The surface this nanobody covers on small ribosomal subunit protein eS24, from Methanococcus aeolicus, takes in a loop of proline and leucines, strands rich in charged side chains, and a hydrophobic patch on a helix.

Target sequence: MEIKITSDRANPLLHRREVKFIANYDGTTPSVNEIKMKITAMLNADKSLTIVDSICQEYGNTESLGYVKIYDDEKSMNLFEKKSVLEKNKIEEAETTEEDGE

Starting nanobody: QLQLQESGPGLVKPSETLSLTCTVSGGIGLGSDIVYGWIRQPPGKGLEWIGHIDGSGNTNYEPSLENRVTISVDTSKNQFSLKLSSVTAADTAVYYCARADTNEPGGHRGQGTLVTVSS

Predicted complex (target, then binder):
Amino acid sequence: MEIKITSDRANPLLHRREVKFIANYDGTTPSVNEIKMKITAMLNADKSLTIVDSICQEYGNTESLGYVKIYDDEKSMNLFEKKSVLEKNKIEEAETTEEDGE
Amino acid sequence: QLQLQESGPGLVKPSETLSLTCTVSGGIGLGSDIVYGWIRQPPGKGLEWIGHIDGSGNTNYEPSLENRVTISVDTSKNQFSLKLSSVTAADTAVYYCARADTNEPGGHRGQGTLVTVSS
């Protein structure tokens, strides 16, 4: 899987960095954890402060358009993200991590 | 197209209150997902967050300014405001009002207004 950053902007009102990207891959759409690991490594960012907002597969292509939010701290992340989005990201990450642990 | 416009005095004396208003052309949205706030840039420095108020009236302020800052909204005038009390020369900056939807990237920011604190 290759990731190309298409936009990387600071949002000082919301204490976050807003990153858009294109993921190119063969076969199945990448998991949330795979995306978080690659994005945080590329940007030298904290995985625990990174929320994958959306991944949208282009019709007829082996690529997806993605959007991640990287918060400045845990207080800001909890303040501005919906609790349901936070829980969804934690569940998806934990499921992938358990597979890696096998 | 949504636009934000700052208004208020460009010169404020030390120890007085800095008072600015932002007019939102699309109106003030209700709900906690819409955030209205103030950011400033002192001369030669980066952007500094001052605080925000959401469409439900919840506020958050920069801890170092918390005891001097008030942000409020007037939905009937489509405006939100900043009051910063007991100003000093350190409060001289370009002040920007801003709006963001927490569910969307980016946001809207005014052109900025210079406020100078001087005798």
């Amino acid at each position: 899987m290759e990731i190309k950053i298409t936009s990387d902007r600071a949002n000082p009102l919301l204490h976050r960095r807003e990153v858009k990207f294109i993921a190119n891959y063969d076969g199945t759409t990448p998991s949330v954890n795979e995306i978080k690991m690659k994005i945080t490594a590329m940007l030298n960012a904290d995985k625990s402060l990174t929320i994958v907002d959306s991944i949208c597969q282009e019709y007829g292509n082996t690529e997806s358009l993605g959007y991640v939010k990287i918060y400045d701290d845990e207080k800001s992340m909890n303040l501005f993200e919906k609790k349901s989005v936070l829980e969804k990201n934690k569940i998806e990450e934990a499921e992938t991590t358990e597979e890696d642990g096998e | 197209q949504l636009q934000l416009q700052e208004s208020g005095p460009g010169l404020v004396k030390p120890s007085e209150t800095l008072s600015l208003t932002c007019t939102v052309s699309g109106g003030i949205g209700l709900g906690s997902d819409i955030v209205y706030g103030w950011i400033r840039q002192p001369p030669g420095k980066g952007l500094e967050w001052i605080g925000h108020i959401d469409g439900s009236g919840n506020t958050n302020y920069e801890p170092s300014l918390e005891n001097r800052v008030t942000i409020s909204v007037d939905t009937s005038k489509n405006q939100f405001s900043l009051k910063l009390s007991s100003v000093t020369a350190a409060d001289t900056a370009v002040y920007y009002c801003a709006r963001a939807d927490t569910n969307e990237p980016g946001g809207h920011r005014g052109q900025g207004t210079l406020v100078t604190v001087s005798s």

All structures and outcomes here are computed rather than measured, with each effect coming from a comparison of scores for predicted interfaces. Numbering runs sequentially along each chain and follows no antibody scheme.

At the start, binder V35, A100 and T102 lie against target L14, while framework residues I39 and W49 cover target P12, L13 and H15. Binder H52 and T102 meet target F80, and binder D33 forms a salt bridge with target K82. CDR3 makes backbone hydrogen bonds to target N11, R16 and E18. Each candidate is made from the template, meaning the best design so far.

What happens with V35W in CDR1 and N103E in CDR3?

Result: The pair is predicted to be very damaging. Binder V35 rests on target L13 and L14 in the template, and N103 grazes target K82, but the candidate has no reliable placement. Tryptophan may crowd the leucines, though its effect cannot be separated from the glutamate's.

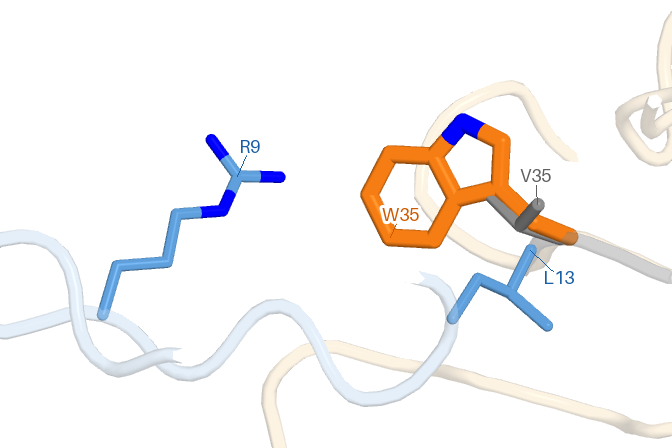
V35W near target R9 and L13, with the old binder laid onto the new pose, the old side chain gray, the new one orange and target residues blue. Dashes in these pictures mark polar contacts in a single prediction; the text follows the consensus of the predictions, so the two can differ.

What does D54N in CDR2 do?

Result: The modelled interaction gets stronger, and this candidate becomes the template. The mutation removes a negative charge with little change in shape. Neither side chain keeps a contact with the target, so contacts do not explain the gain.

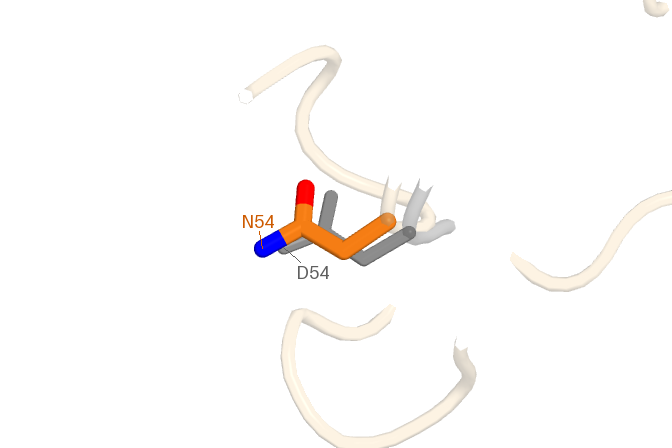
D54N, with no target residue close enough to draw.

How do N60I, N103W and G106R fare together?

Result: The candidate is far inferior by the score, and its position on the target is uncertain. Binder N60 and N103 have only glancing contacts in the template, whereas G106 makes backbone hydrogen bonds to target N11 and E18. An arginine may not fit where the backbone comes so close.

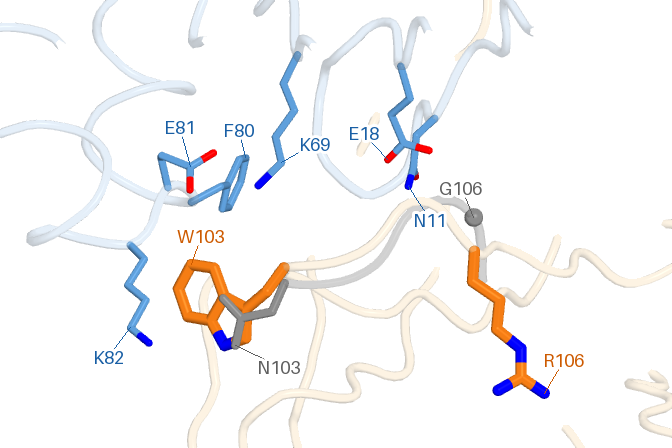
N103W and G106R with target N11, E18, K69, F80, E81 and K82.

What about G37L, H52L and T102Y?

Result: This is expected to be a much weaker binder. In the template, G37 skims target L13, H52 meets target F80, and T102 lies against target L14 and F80. No dependable arrangement emerges afterwards, possibly because of the added bulk at 37 and 102.

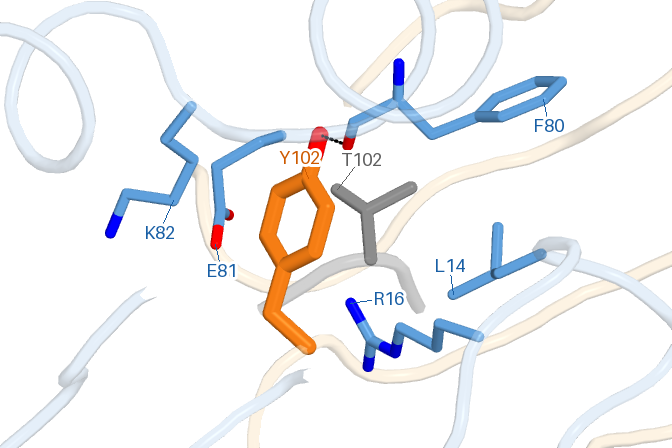
T102Y with target L14, R16, F80, E81 and K82.

What follows from G31D and D33N in CDR1?

Result: The pair is predicted to be tolerated, and the template is unchanged. Binder position 31 has no lasting contact either way. D33 only brushes target K82 in this template, which may be why losing its charge and that contact matters little.

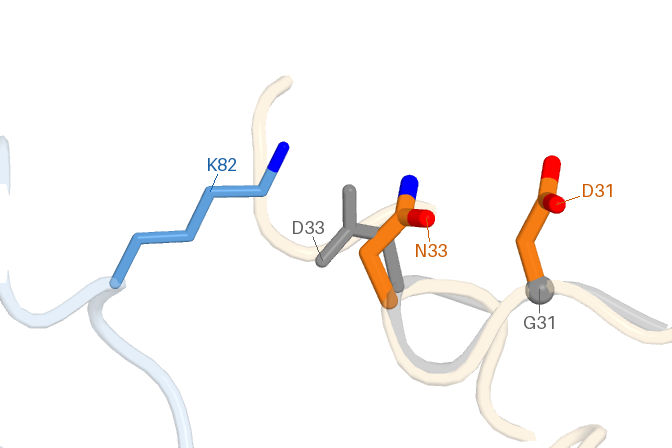
G31D and D33N with target K82.

What is the effect of T102F alone?

Result: The modelled interaction gets weaker. Like threonine, phenylalanine touches target L14 and F80 and keeps the backbone hydrogen bond to target R16. Binder L47 and W49 gain contacts, but V35 loses target L14 and F80. The larger ring seems to shift how the nanobody sits on the hydrophobic patch.

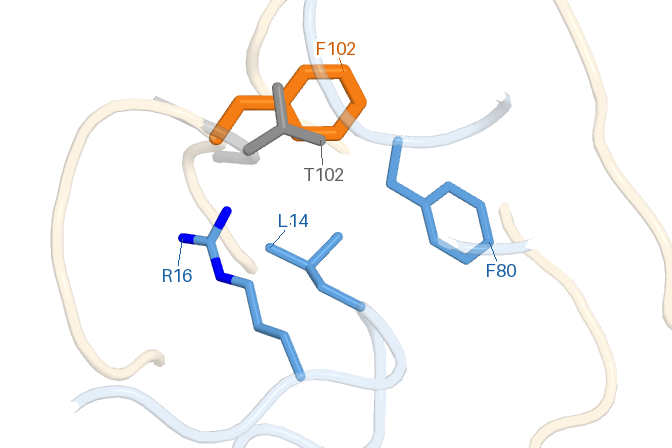
T102F with target L14, R16 and F80.

How does the design respond to A98I and N103P in CDR3?

Result: These mutations are predicted to be severely damaging. Binder A98 and N103 lightly touch target L13 and K82 respectively, and the candidate cannot be placed with confidence. A branched side chain at the loop's base or a rigid proline within it could distort CDR3.

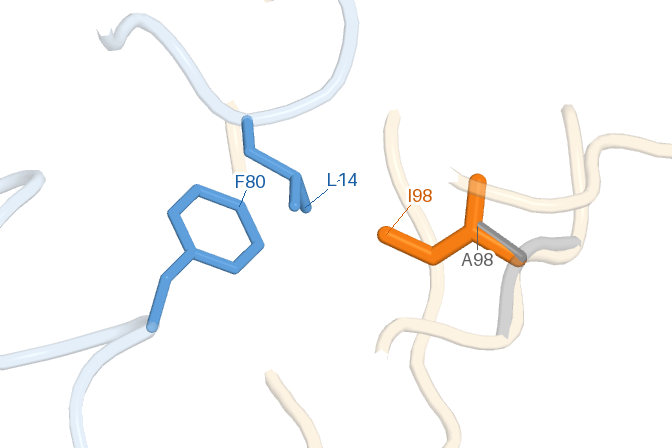
A98I with target L14 and F80, the old binder laid onto the new pose.

What comes of G37Y, A100F and T102L?

Result: The candidate is far inferior by the score, with no trustworthy pose. All three mutations enlarge small binder residues facing target L13 or L14. Hydrophobic groups suit leucines chemically, so lack of room is a plausible cause.

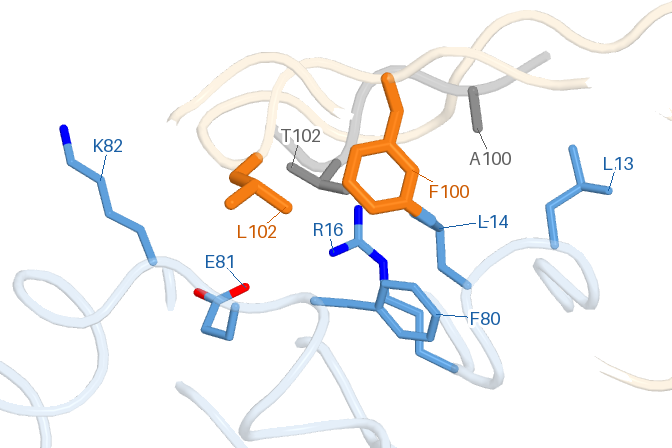
A100F and T102L with target L13, L14, R16, F80, E81 and K82.

What do E104L and G107L do?

Result: The pair is predicted to be advantageous and joins the template. Binder position 104 keeps its backbone hydrogen bond to target R16, which needs no particular side chain. L107 lightly reaches target N11, P12 and L13, where glycine has no stable contact, and binder D33 regains its salt bridge with target K82. Shedding a charge and covering more of the target loop may both help.

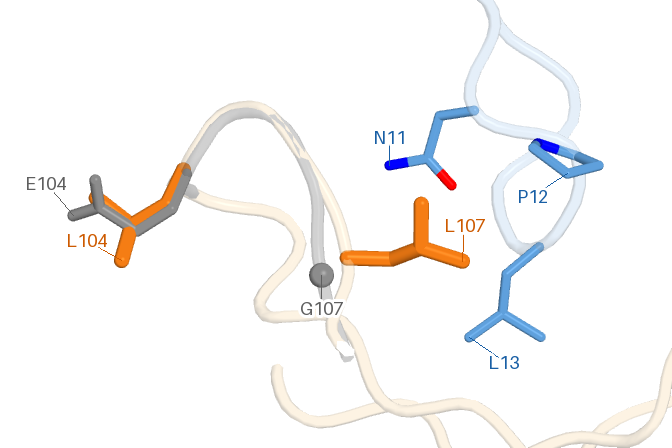
E104L and G107L with target N11, P12 and L13.

How do V35L and H52M compare with the template?

Result: The candidate is expected to be a weaker binder. Both new side chains meet target F80, but position 35 loses target L13, and binder T102 loses target F80. Binder W49 gains hydrogen bonds to the backbone of target P12 and L13, apparently too little to offset the altered packing.

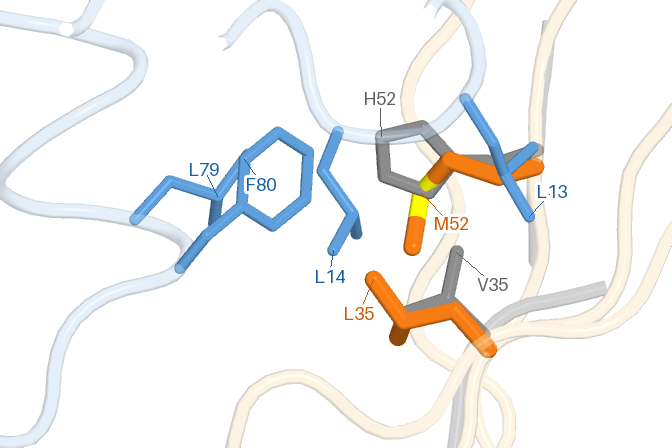
V35L and H52M with target L13, L14, L79 and F80.

What if D33N accompanies the reversions N54D and L104E?

Result: The candidate is probably inferior by the score. Binder position 33 loses its salt bridge with target K82, while 104 keeps its backbone bond. Binder P105 and L107 settle against target K20 and N11 respectively. Any cost could come from the lost bridge or from either reversion.

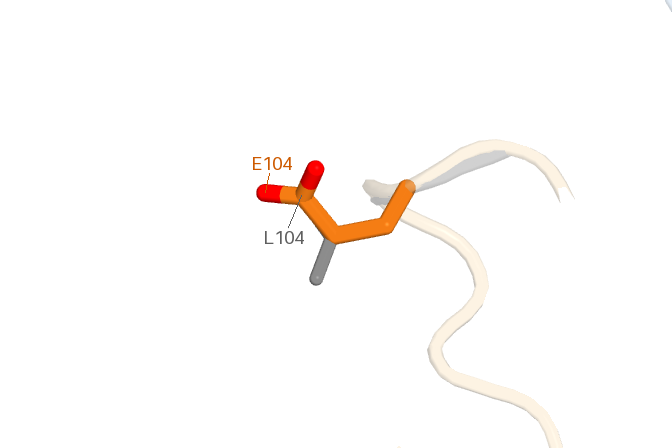
L104E, with no target residue near enough to show.

What happens with H52D, N60D and A98I?

Result: The modelled interaction gets far weaker, and no reliable pose remains. H52D puts a charge where histidine lies against target F80, which is likely to be costly. However, A98I also appears in an earlier candidate that fares as badly, so the cause stays open.

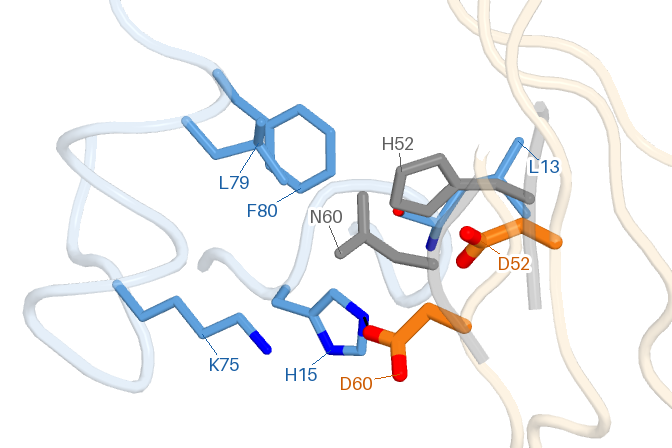
H52D and N60D with target L13, H15, K75, L79 and F80.

What about N54D and L104E together with L107E?

Result: The set is predicted to be damaging. Contacts at the mutated positions stay much the same, though binder W49 loses target L13. Each mutation adds a negative charge, and the one at 107 may be poorly suited to the nonpolar target P12 and L13.

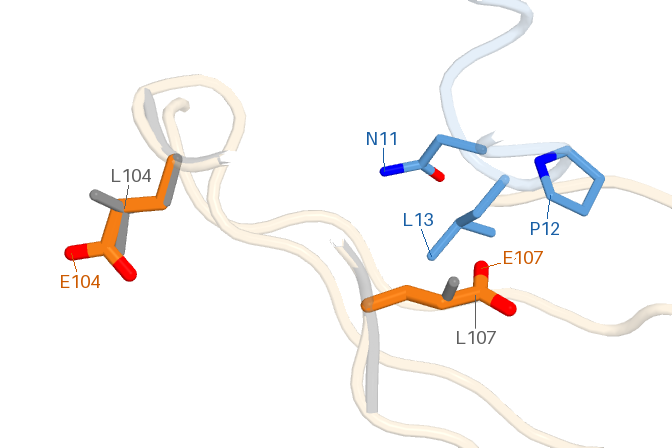
L104E and L107E with target N11, P12 and L13.

How do A98W and N103G fare?

Result: This is expected to be a far weaker binder. The original residues only skim target L13 and K82, and the candidate's placement is too uncertain to interpret. Bulk at 98 or added flexibility at 103 might unsettle CDR3.

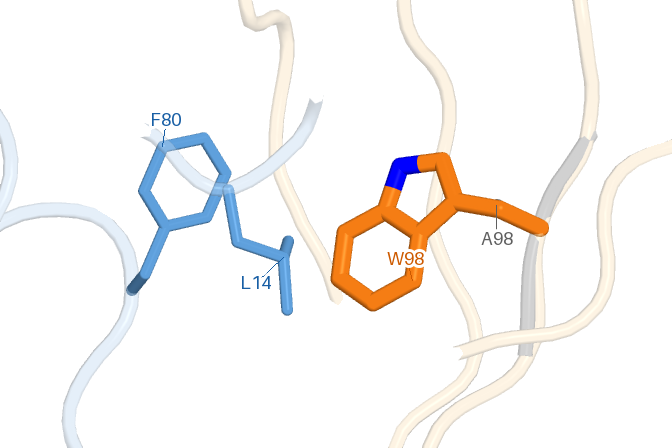
A98W with target L14 and F80, the old binder laid onto the new pose.

What is the effect of L30G, S32P and N60G?

Result: The candidate is slightly superior by the score and becomes the template. Binder positions 30 and 32 have no lasting target contact before or after, and 60 gives up a faint touch on target K75 and L79. The contacts do not account for this small gain.

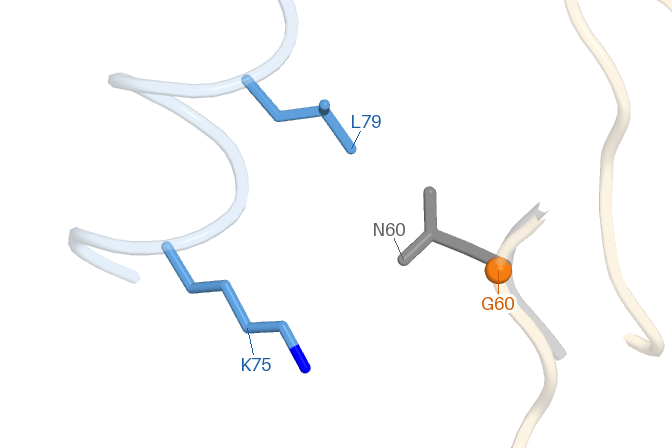
N60G with target K75 and L79.

What do P105E and L107E do?

Result: The modelled interaction gets weaker. Binder position 105 trades its packing against target Y67 for salt bridges with target R9 and K20, while 107 loosens its contact with target N11. Exposed salt bridges often yield little because water competes for the charges, and here they may not repay the lost packing and proline rigidity.

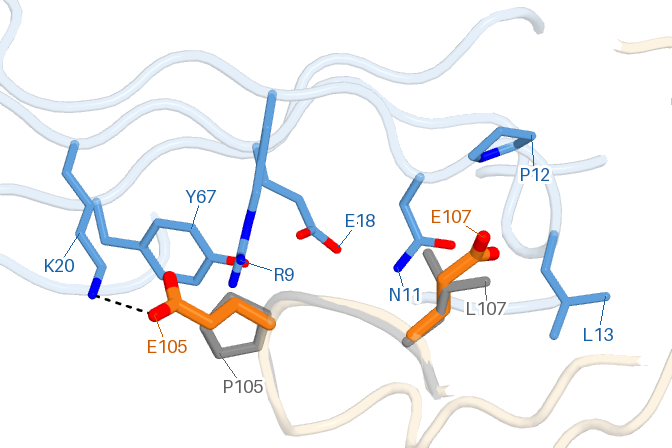
P105E and L107E with target R9, N11, P12, L13, E18, K20 and Y67.

What does T102K do on its own?

Result: It is predicted to be highly damaging. Lysine keeps the backbone bond to target R16 and touches target F80, but loses target L14. Binder V35 also loses target F80, although L47, P105 and L107 gain contacts. A long, charged side chain appears ill suited to this hydrophobic spot beside the positive target R16.

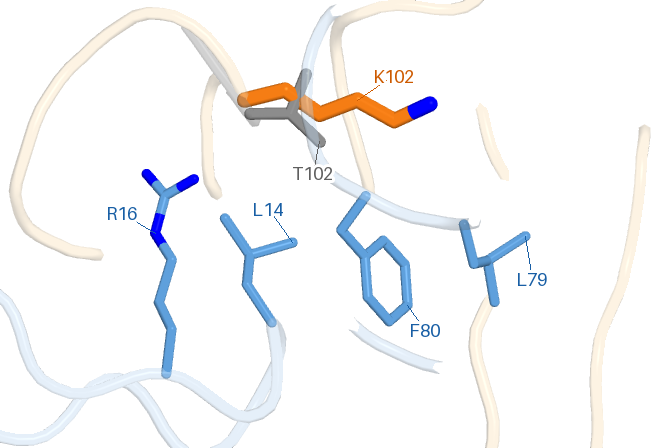
T102K with target L14, R16, L79 and F80.

How does the design respond to V35I, R99I and D101F?

Result: The set is predicted to be tolerated, but is not carried forward. Isoleucine, branched near the backbone like valine, preserves the contacts with target L13, L14 and F80. Binder positions 99 and 101 stay marginal to the interface, which may explain their tolerance. Binder A100 gains target L13 as T102 loses target L14.

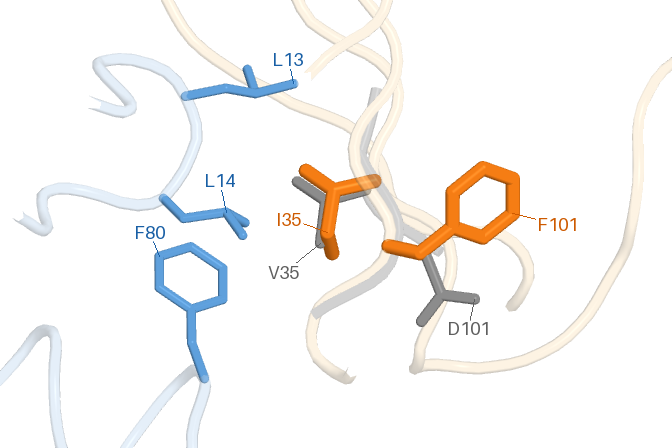
V35I and D101F with target L13, L14 and F80.

What follows from the reversions G60N and L104E?

Result: The candidate is inferior by the score, even though binder N60 and H52 now rest on target L79 and the backbone bond at 104 persists. Contacts do not explain the decline. Every candidate restoring E104 trends downward, which suggests a preference for leucine, but none tests it alone.

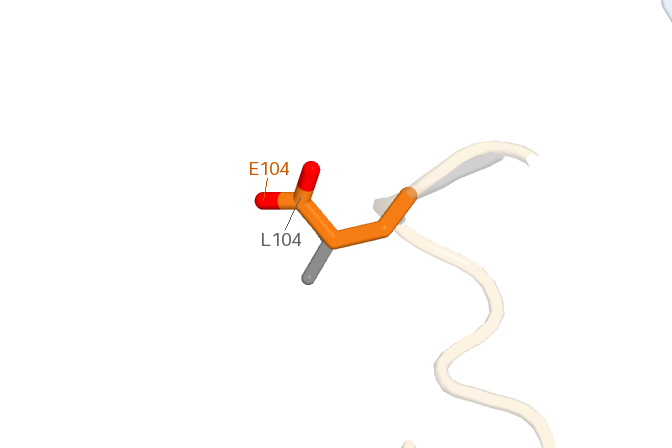
L104E, with no target residue within drawing range.

The best design overall carries L30G, S32P, D54N, N60G, E104L and G107L. It is far superior to the start by the score, and its interface is predicted with moderate confidence.

Final nanobody: QLQLQESGPGLVKPSETLSLTCTVSGGIGGGPDIVYGWIRQPPGKGLEWIGHINGSGNTGYEPSLENRVTISVDTSKNQFSLKLSSVTAADTAVYYCARADTNLPGLHRGQGTLVTVSS

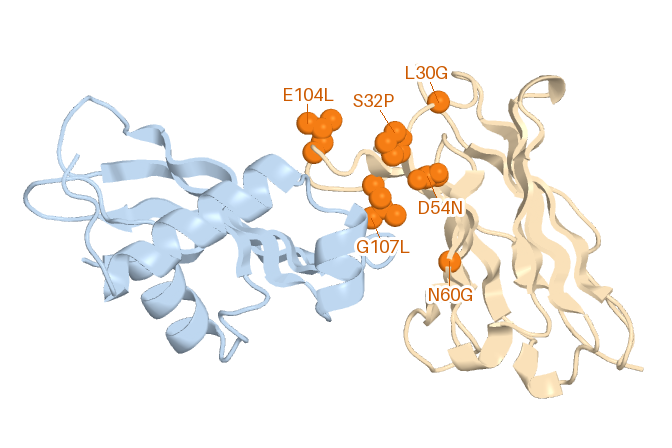
The whole final complex, with the target pale blue, the binder pale orange and side chains that differ from the start as orange spheres.

What does this target want from a binder?

The predictions favor a close fit around target P12, L13, L14 and F80, supplied by binder V35, I39, W49, H52, A100 and T102. Position 35 appears to suit valine or isoleucine, and compact threonine at 102 is preferred to phenylalanine or lysine. Binder positions 102, 104 and 106 provide backbone hydrogen bonds to target R16, N11 and E18. Around them, binder P105 rests on target Y67, L107 meets target N11, and N103 hydrogen bonds to target K82.

The predictions also favor asparagine over aspartate at 54 and the pair of leucines at 104 and 107. They disfavor combinations that add bulk at 37, 98, 100 or 106, replace H52 or N103, or put glutamate at 104, 105 or 107, although none of those changes is tested singly.